Edits to a minibinder against an LD-carboxypeptidase

The target was an LD-carboxypeptidase from Actinomycetes, possibly a single domain of it.

Target sequence: MESLRYPPKPRPGDRVAVVSPSAGLPAVFPHVYELGLRRLREEFGLEPVEYPTTRALGADPRDRARDVTAAFADPTVTAVLATVGGTT

Starting binder sequence: DKDLYDFFFSSDEAAKDSNLVLLISFYDTDDEDDEPAYEGPLGFDVDDEEIGEEIAEEVAEGVKKRAKRLGFKSTSVSFSFNGKEVETIFFRLN

Predicted structure:
Amino acid sequence: MESLRYPPKPRPGDRVAVVSPSAGLPAVFPHVYELGLRRLREEFGLEPVEYPTTRALGADPRDRARDVTAAFADPTVTAVLATVGGTT
Amino acid sequence: DKDLYDFFFSSDEAAKDSNLVLLISFYDTDDEDDEPAYEGPLGFDVDDEEIGEEIAEEVAEGVKKRAKRLGFKSTSVSFSFNGKEVETIFFRLN
């Protein structure tokens, strides 16, 4: 009964931000990242929104934080997704 | 829903490997001791705790706007640096 009051699931057609707060792993593993974007669009019907640092290798962490902040603040964005990937 | 989280939201393990980890929580109450309605980590690769604090404060402003817009009663950002919790930024929104 104590489930989430607000569903985490975006609906088809919704805009979802894709941010890279730790590292620009889409730049390191572009094929994995492109598969992820394809799944967002094709399996979930979502519109991915990229930011200046999403694919940037070696971006300043403050620029990555600015992107994250903008994603949370954007009223047109339903969800904020962080890219995943192995760093050493 | 679960498959989406598995692909884009890293496990807690991946976020834990980051120097700076922000735990972002949204609450249906104004009591920070209650269970959040939603909670998730974000990891940043930062080697300076002071820069980490600046990042936490900036991200917290964006989180506050989102929580307010979505109708939550409160929200928090807990800032951890190198595995050590440093600070919790908590906003009552009504």

All structures and binding effects described here were predicted by a model, and none is an experimental result.

Step 1. Binder glutamate 58, in the third helix, was changed to aspartate. It had rested against target Thr69, with a backbone hydrogen bond to that residue. The edit was predicted to be harmless but no improvement, and was not kept. Asp58 preserved both interactions and added a hydrogen bond to Thr69, while binder Leu4 lost target Leu40 and Phe44. The shorter acid apparently served about as well.

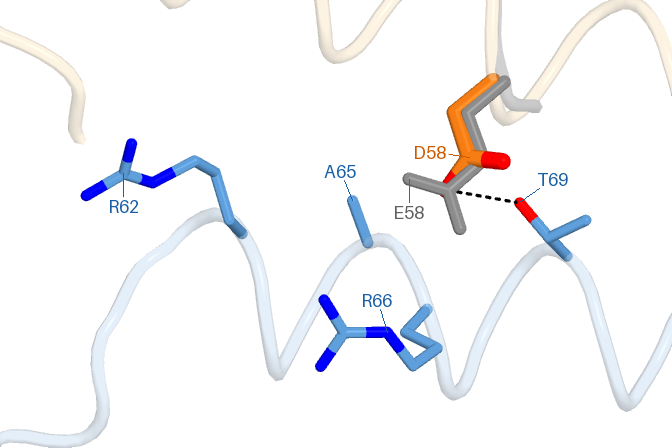
Glutamate 58 (gray) to aspartate (orange), with target Arg62, Ala65, Arg66 and Thr69 in blue. These views use one predicted model apiece and draw its polar contacts as dashes; the description keeps to bonds found in a majority of the models.

Step 2. Phenylalanine 44, in the binder's second strand, became valine. Its ring had lain against target Pro21, Ala65 and Val68. By the model, this variant was less likely to bind, and it was discarded. Val44 only grazed target Pro21 and Ser22, the binder shifted, and binder Leu42 moved from target Phe72 to Pro21. Valine was probably too short to fill the nonpolar space.

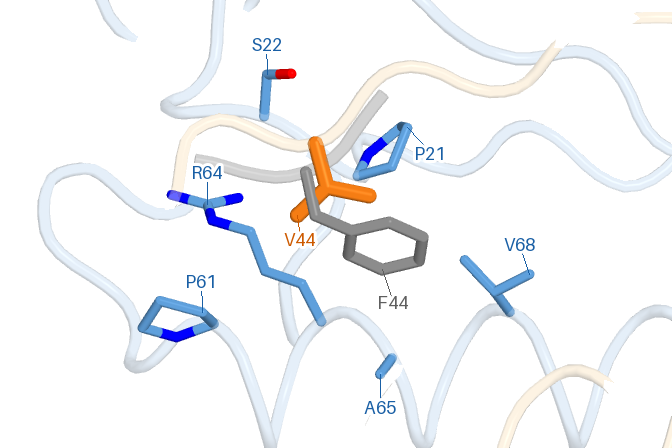
Phenylalanine 44 to valine, with target Pro21, Ser22, Ala65 and Val68.

Step 3. Aspartate 28, a binder loop residue with no lasting target contact, became asparagine. The edit was predicted to be neutral and was not adopted. Asn28 also stayed off the target, although binder Pro36 and Pro41 reached target Arg5 and Leu4, respectively. The charge at position 28 seemed to matter little.

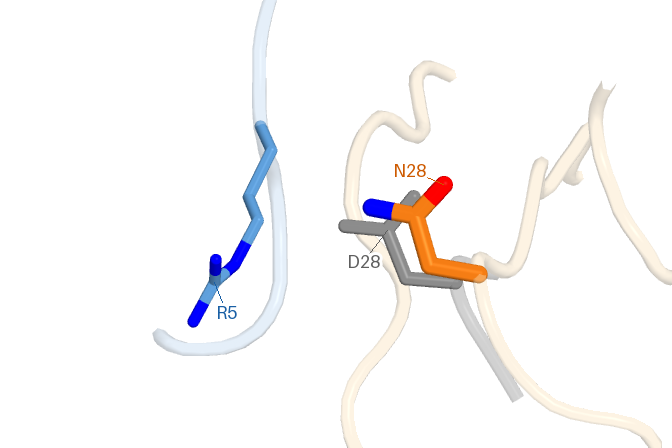
Aspartate 28 to asparagine, with target Arg5.

Step 4. Histidine replaced binder phenylalanine 9, a loop residue that had touched target Leu81. The variant was about as likely to bind, by the model, and the starting design stayed in place. His9 found no stable partner, and binder Leu4 lost target Leu40. The original ring's contact had presumably contributed little.

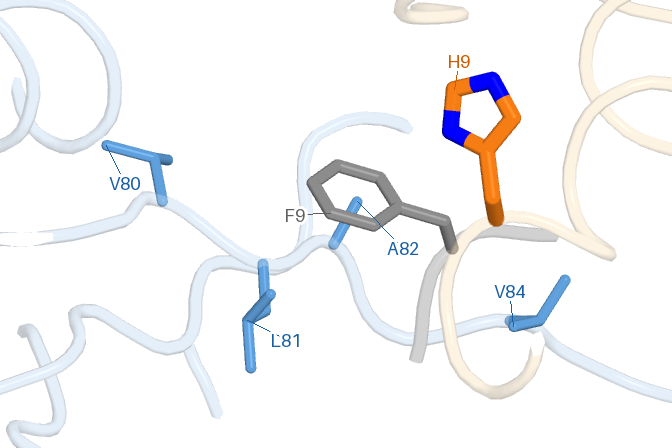
Phenylalanine 9 to histidine, with target Val80, Leu81, Ala82 and Val84.

Step 5. Binder phenylalanine 44, which lay against target Pro21, Ala65 and Val68, was changed to glutamate. This was predicted to be very harmful and was rejected. Glu44 retained only Pro21, and the bond between the backbones of binder Gly43 and target Ser22 disappeared. Burying a carboxylate among nonpolar groups is costly, which may explain why it fared even worse than valine.

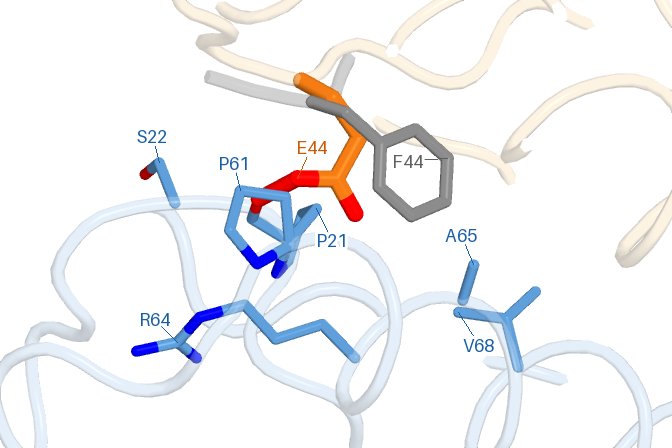
Phenylalanine 44 to glutamate, with target Pro21, Ser22, Ala65 and Val68.

Step 6. Two binder edits were combined: tyrosine 5 to isoleucine in the first helix, and isoleucine 55 to glutamate in the third. Tyr5 had no consistent partner, whereas Ile55 sat against target Pro61 and Ala65. The model rated the variant far less likely to bind, and it was dropped. The binder could not be placed reliably on the target. A charge at a nonpolar contact was a plausible cause, but the two edits could not be separated.

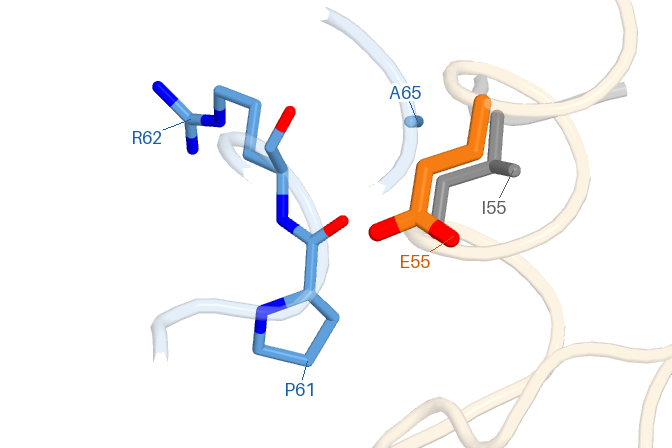
Isoleucine 55 to glutamate, with target Pro61, Arg62 and Ala65.

Step 7. Serine 18, in a binder loop that brushed target Ser22, became asparagine. The edit was predicted to be harmless, without a gain, and was not retained. The longer amide formed a hydrogen bond to Ser22. Such a bond may simply have replaced one with water.

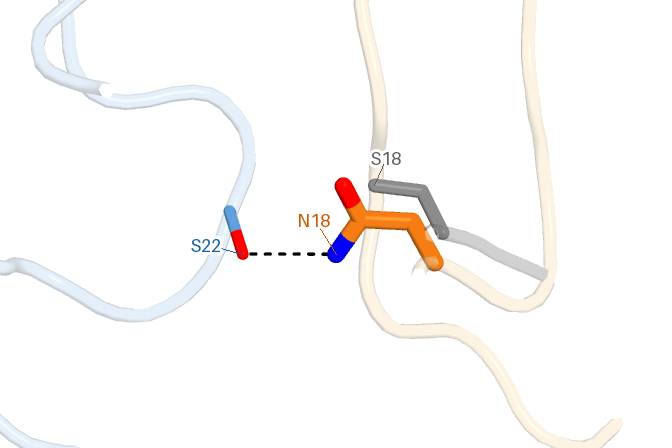
Serine 18 to asparagine, with target Ser22.

Step 8. Binder aspartate 28 to serine was paired with isoleucine 55 to glutamate. Asp28 had no regular target contact, and Ile55 touched target Pro61 and Ala65. The pair was predicted to be strongly harmful and was discarded. Again the model found no dependable placement. Since steps 6 and 8 shared Glu55, and position 28 had tolerated asparagine, the acid was the likely cause, although it was never tested alone.

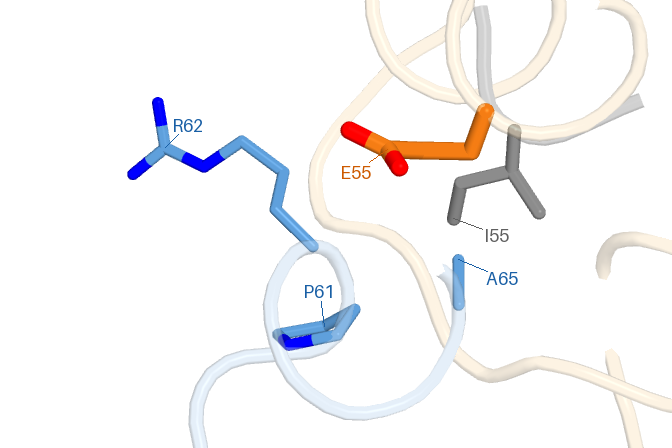
Isoleucine 55 to glutamate, with target Pro61, Arg62 and Ala65.

Step 9. Binder phenylalanine 72, a loop residue without a persistent target contact, became tyrosine. This edit was predicted to be helpful, and the variant became the best design so far. Tyr72 lay against target Arg5. The added hydroxyl probably suited the polar surroundings of an arginine while preserving an aromatic ring to lean on it.

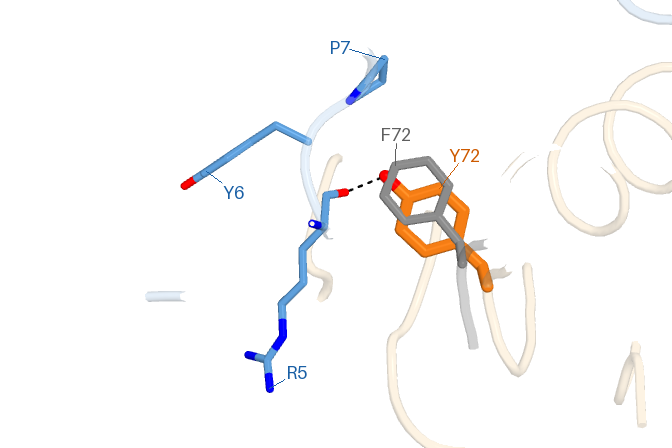
Phenylalanine 72 to tyrosine, with target Arg5, Tyr6 and Pro7.

Step 10. Alanine 37, in the binder's second strand and in contact with target Arg5, became serine. The model judged the variant about as likely to bind as the best design so far, so alanine stayed. Ser37 made only glancing contact with target Leu4, Arg5 and Tyr6. Either small side chain seemed acceptable here.

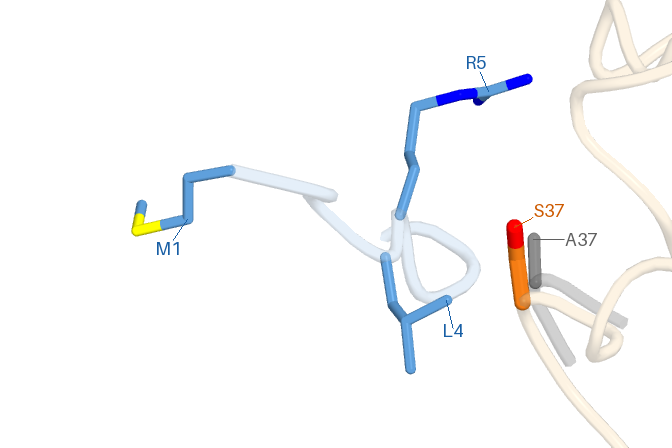
Alanine 37 to serine, with target Met1, Leu4 and Arg5.

Step 11. Binder aspartate 45 was changed to asparagine, and glutamate 58 to lysine. Asp45, in a loop, had touched target Ser22, and Glu58 had rested on target Thr69 with a backbone hydrogen bond. By the model, the variant was more likely to bind, and both edits were carried forward. Asn45 formed a hydrogen bond to the backbone of Ser22, while Lys58 kept the interactions with Thr69. An amide can donate a hydrogen bond where a carboxylate cannot, which may have helped, but neither edit was tested alone.

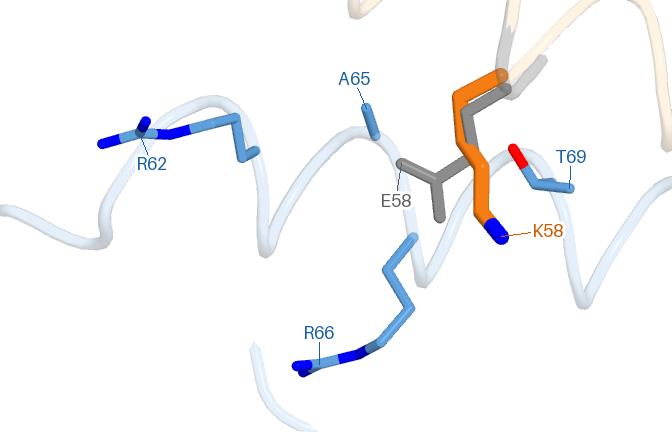
Glutamate 58 to lysine, with target Arg62, Ala65, Arg66 and Thr69.

Step 12. Phenylalanine 7, in the loop after the binder's first helix, became isoleucine. By this stage the ring only skimmed target Val84. The edit was predicted to be helpful and joined the best design so far. Ile7 settled against target Gly36, Arg39, Leu40 and Phe44. Binder Phe8 left target Leu81 and gained Val18, Tyr33 and Leu37. The compact, branched side chain probably fitted against the target helix and let the neighboring ring seat more fully.

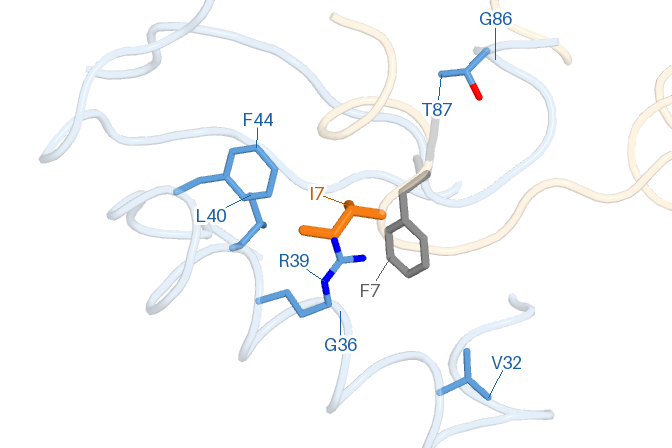
Phenylalanine 7 to isoleucine, with target Gly36, Arg39, Leu40 and Phe44.

Step 13. Valine replaced binder phenylalanine 8, a loop residue nestled among target Val18, Tyr33, Gly36, Leu37, Leu40 and Thr83. The variant was less likely to bind, by the model, and was set aside. Val8 gave up those contacts for backbone hydrogen bonds with target Thr83 and Val84, and binder Ile7 lost target Leu40 and Phe44. The new bonds apparently could not make up for an emptied hydrophobic pocket.

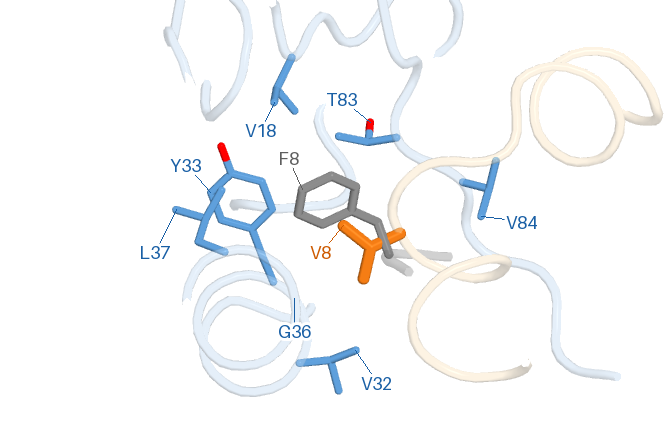
Phenylalanine 8 to valine, with target Val18, Tyr33, Gly36, Leu37, Thr83 and Val84.

Step 14. Binder phenylalanine 9 to serine was combined with phenylalanine 44 to valine. Phe9 now touched target Leu25, Val32, Thr83 and Val84, and Phe44 still covered target Pro21, Ala65 and Val68. Together the edits were predicted to be very harmful, and neither was kept. Ser9 retained only Val84 and Val44 only Pro21. Binder Gly43 and Asn45 lost their bonds to the backbone of target Ser22. Given step 2, Val44 probably explained part of the loss, while the share of Ser9 was unclear.

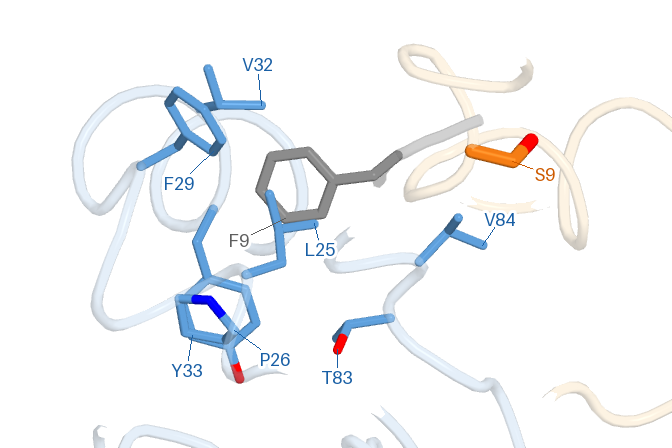
Phenylalanine 9 to serine, with target Leu25, Val32, Thr83 and Val84.

Step 15. Valine 59, in the binder's third helix, became leucine. It had fitted against target Val68 and Phe72, with a backbone hydrogen bond to Thr69. The model found this variant much less likely to bind, and valine was retained. Leu59 touched all of these residues but lacked the hydrogen bond, and binder Lys58 lost its close fit with Thr69. The larger side chain may have crowded a tight site, although these modest changes did not fully explain so large a drop.

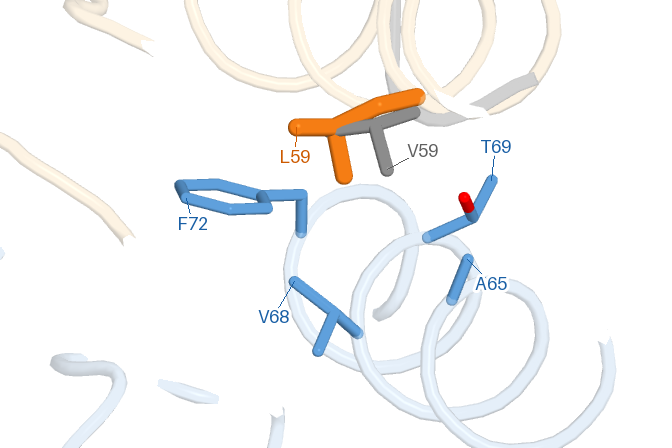
Valine 59 to leucine, with target Ala65, Val68, Thr69 and Phe72.

Step 16. Glutamate 39, a residue of the binder's second strand with no lasting target partner, became glutamine. The edit was predicted to be neutral and was not taken up. Gln39 likewise stayed clear of the target. Elsewhere, binder Ser11 reached target Gly85, and binder Tyr38 formed hydrogen bonds to the backbone of target Thr87 and Thr88, without evident benefit.

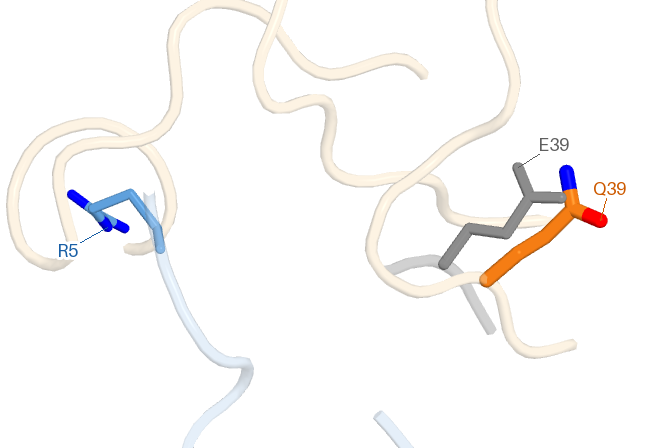
Glutamate 39 to glutamine, with target Arg5.

Step 17. Binder phenylalanine 9 to histidine was tried again, now with the ring against target Leu25, Val32, Thr83 and Val84. As before, it was predicted to be harmless but no better, and phenylalanine stayed. His9 merely grazed Val84, while binder Phe26 gained target Pro7. Despite its broad contact, Phe9 appeared less important than Phe8.

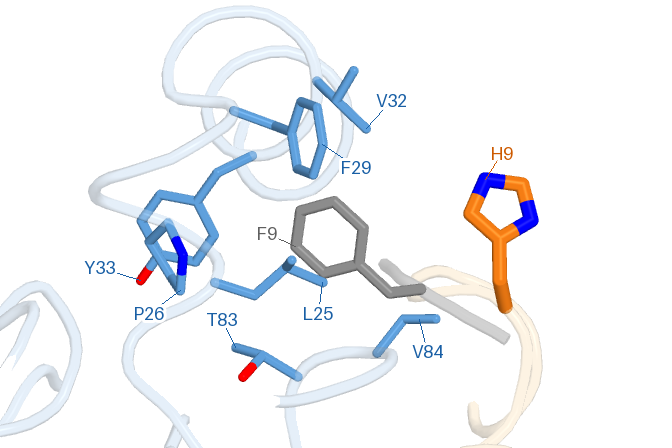
Phenylalanine 9 to histidine, with target Leu25, Val32, Thr83 and Val84.

Step 18. Binder alanine 14 became leucine, and glutamate 54 became lysine. Ala14, in the second helix, had touched target Val84, and Glu54, in the third, had formed a salt bridge with target Arg62. By the model, the variant was neither more nor less likely to bind, and it was not kept. Leu14 made only slight contact with Val84, Lys54 had no steady partner, and binder Leu70 gained a backbone hydrogen bond to target Arg5. The salt bridge seemed dispensable, unless the other changes masked its loss.

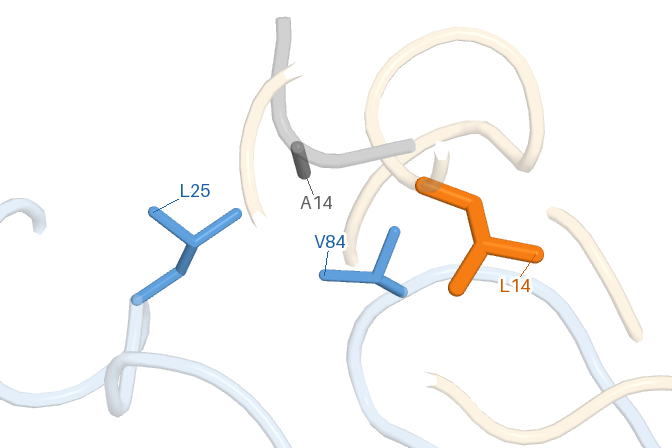
Alanine 14 to leucine, with target Leu25 and Val84.

Step 19. Binder tyrosine 38 to isoleucine was paired with glutamate 54 to tryptophan. Tyr38, in the second strand, had rested on target Pro7, and Glu54 had been salt-bridged to target Arg62. The combination was predicted to be harmful and was rejected. Ile38 kept Pro7, and Trp54 lay against target Arg62 and Arg66, but binder Tyr5, Ile7 and Lys58 loosened from target Leu81, Leu40 and Thr69, respectively. Because step 18 had tolerated losing the salt bridge, the bulk of tryptophan or the missing tyrosine ring was the likelier cause.

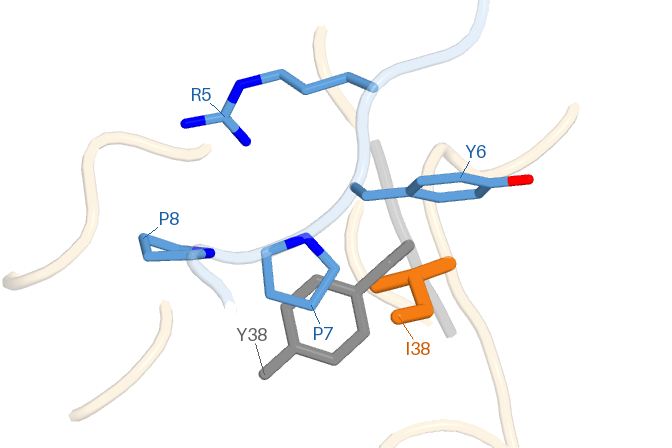
Tyrosine 38 to isoleucine, with target Arg5, Tyr6, Pro7 and Pro8.

The best design overall came from step 12. It carried phenylalanine 7 to isoleucine, aspartate 45 to asparagine, glutamate 58 to lysine and phenylalanine 72 to tyrosine. By the model, it was far more likely to bind than the starting design, and its interface was predicted with confidence.

Final binder sequence: DKDLYDIFFSSDEAAKDSNLVLLISFYDTDDEDDEPAYEGPLGFNVDDEEIGEEIAEKVAEGVKKRAKRLGYKSTSVSFSFNGKEVETIFFRLN

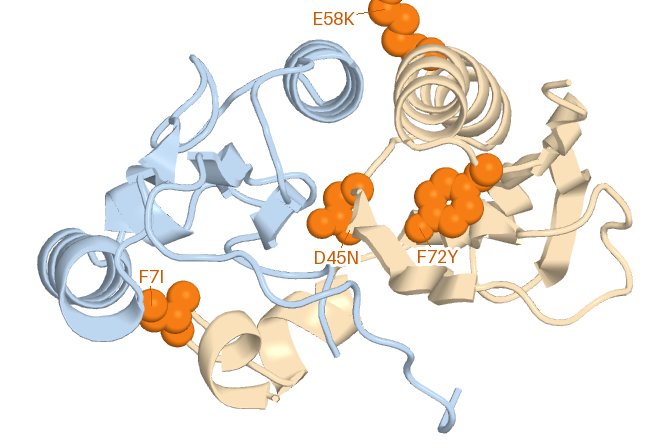
The final complex, with the target in pale blue, the binder in pale orange and the side chains that differ from the start as orange spheres.

The predictions favored well-fitted nonpolar side chains in two regions. In the first, binder Ile7 lay against target Gly36, Arg39, Leu40 and Phe44, and the large ring of binder Phe8 filled the pocket by target Val18, Tyr33 and Leu37. In the second, binder Phe44 covered target Pro21, Ala65 and Val68, binder Ile55 met target Pro61 and Ala65, and the small binder Val59 fitted against target Val68 and Phe72. Around these regions, the model preferred binder Tyr72 beside target Arg5 and, as a pair, binder Asn45 at target Ser22 with binder Lys58 at target Thr69. Binder positions 9, 18, 28, 37 and 39 tolerated the single edits tried, and extra hydrogen bonds alone gave no assurance of a gain. The predictions argued against shrinking binder Phe8 or Phe44 to valine, enlarging Val59 to leucine, and placing an acid at position 44 or, probably, 55.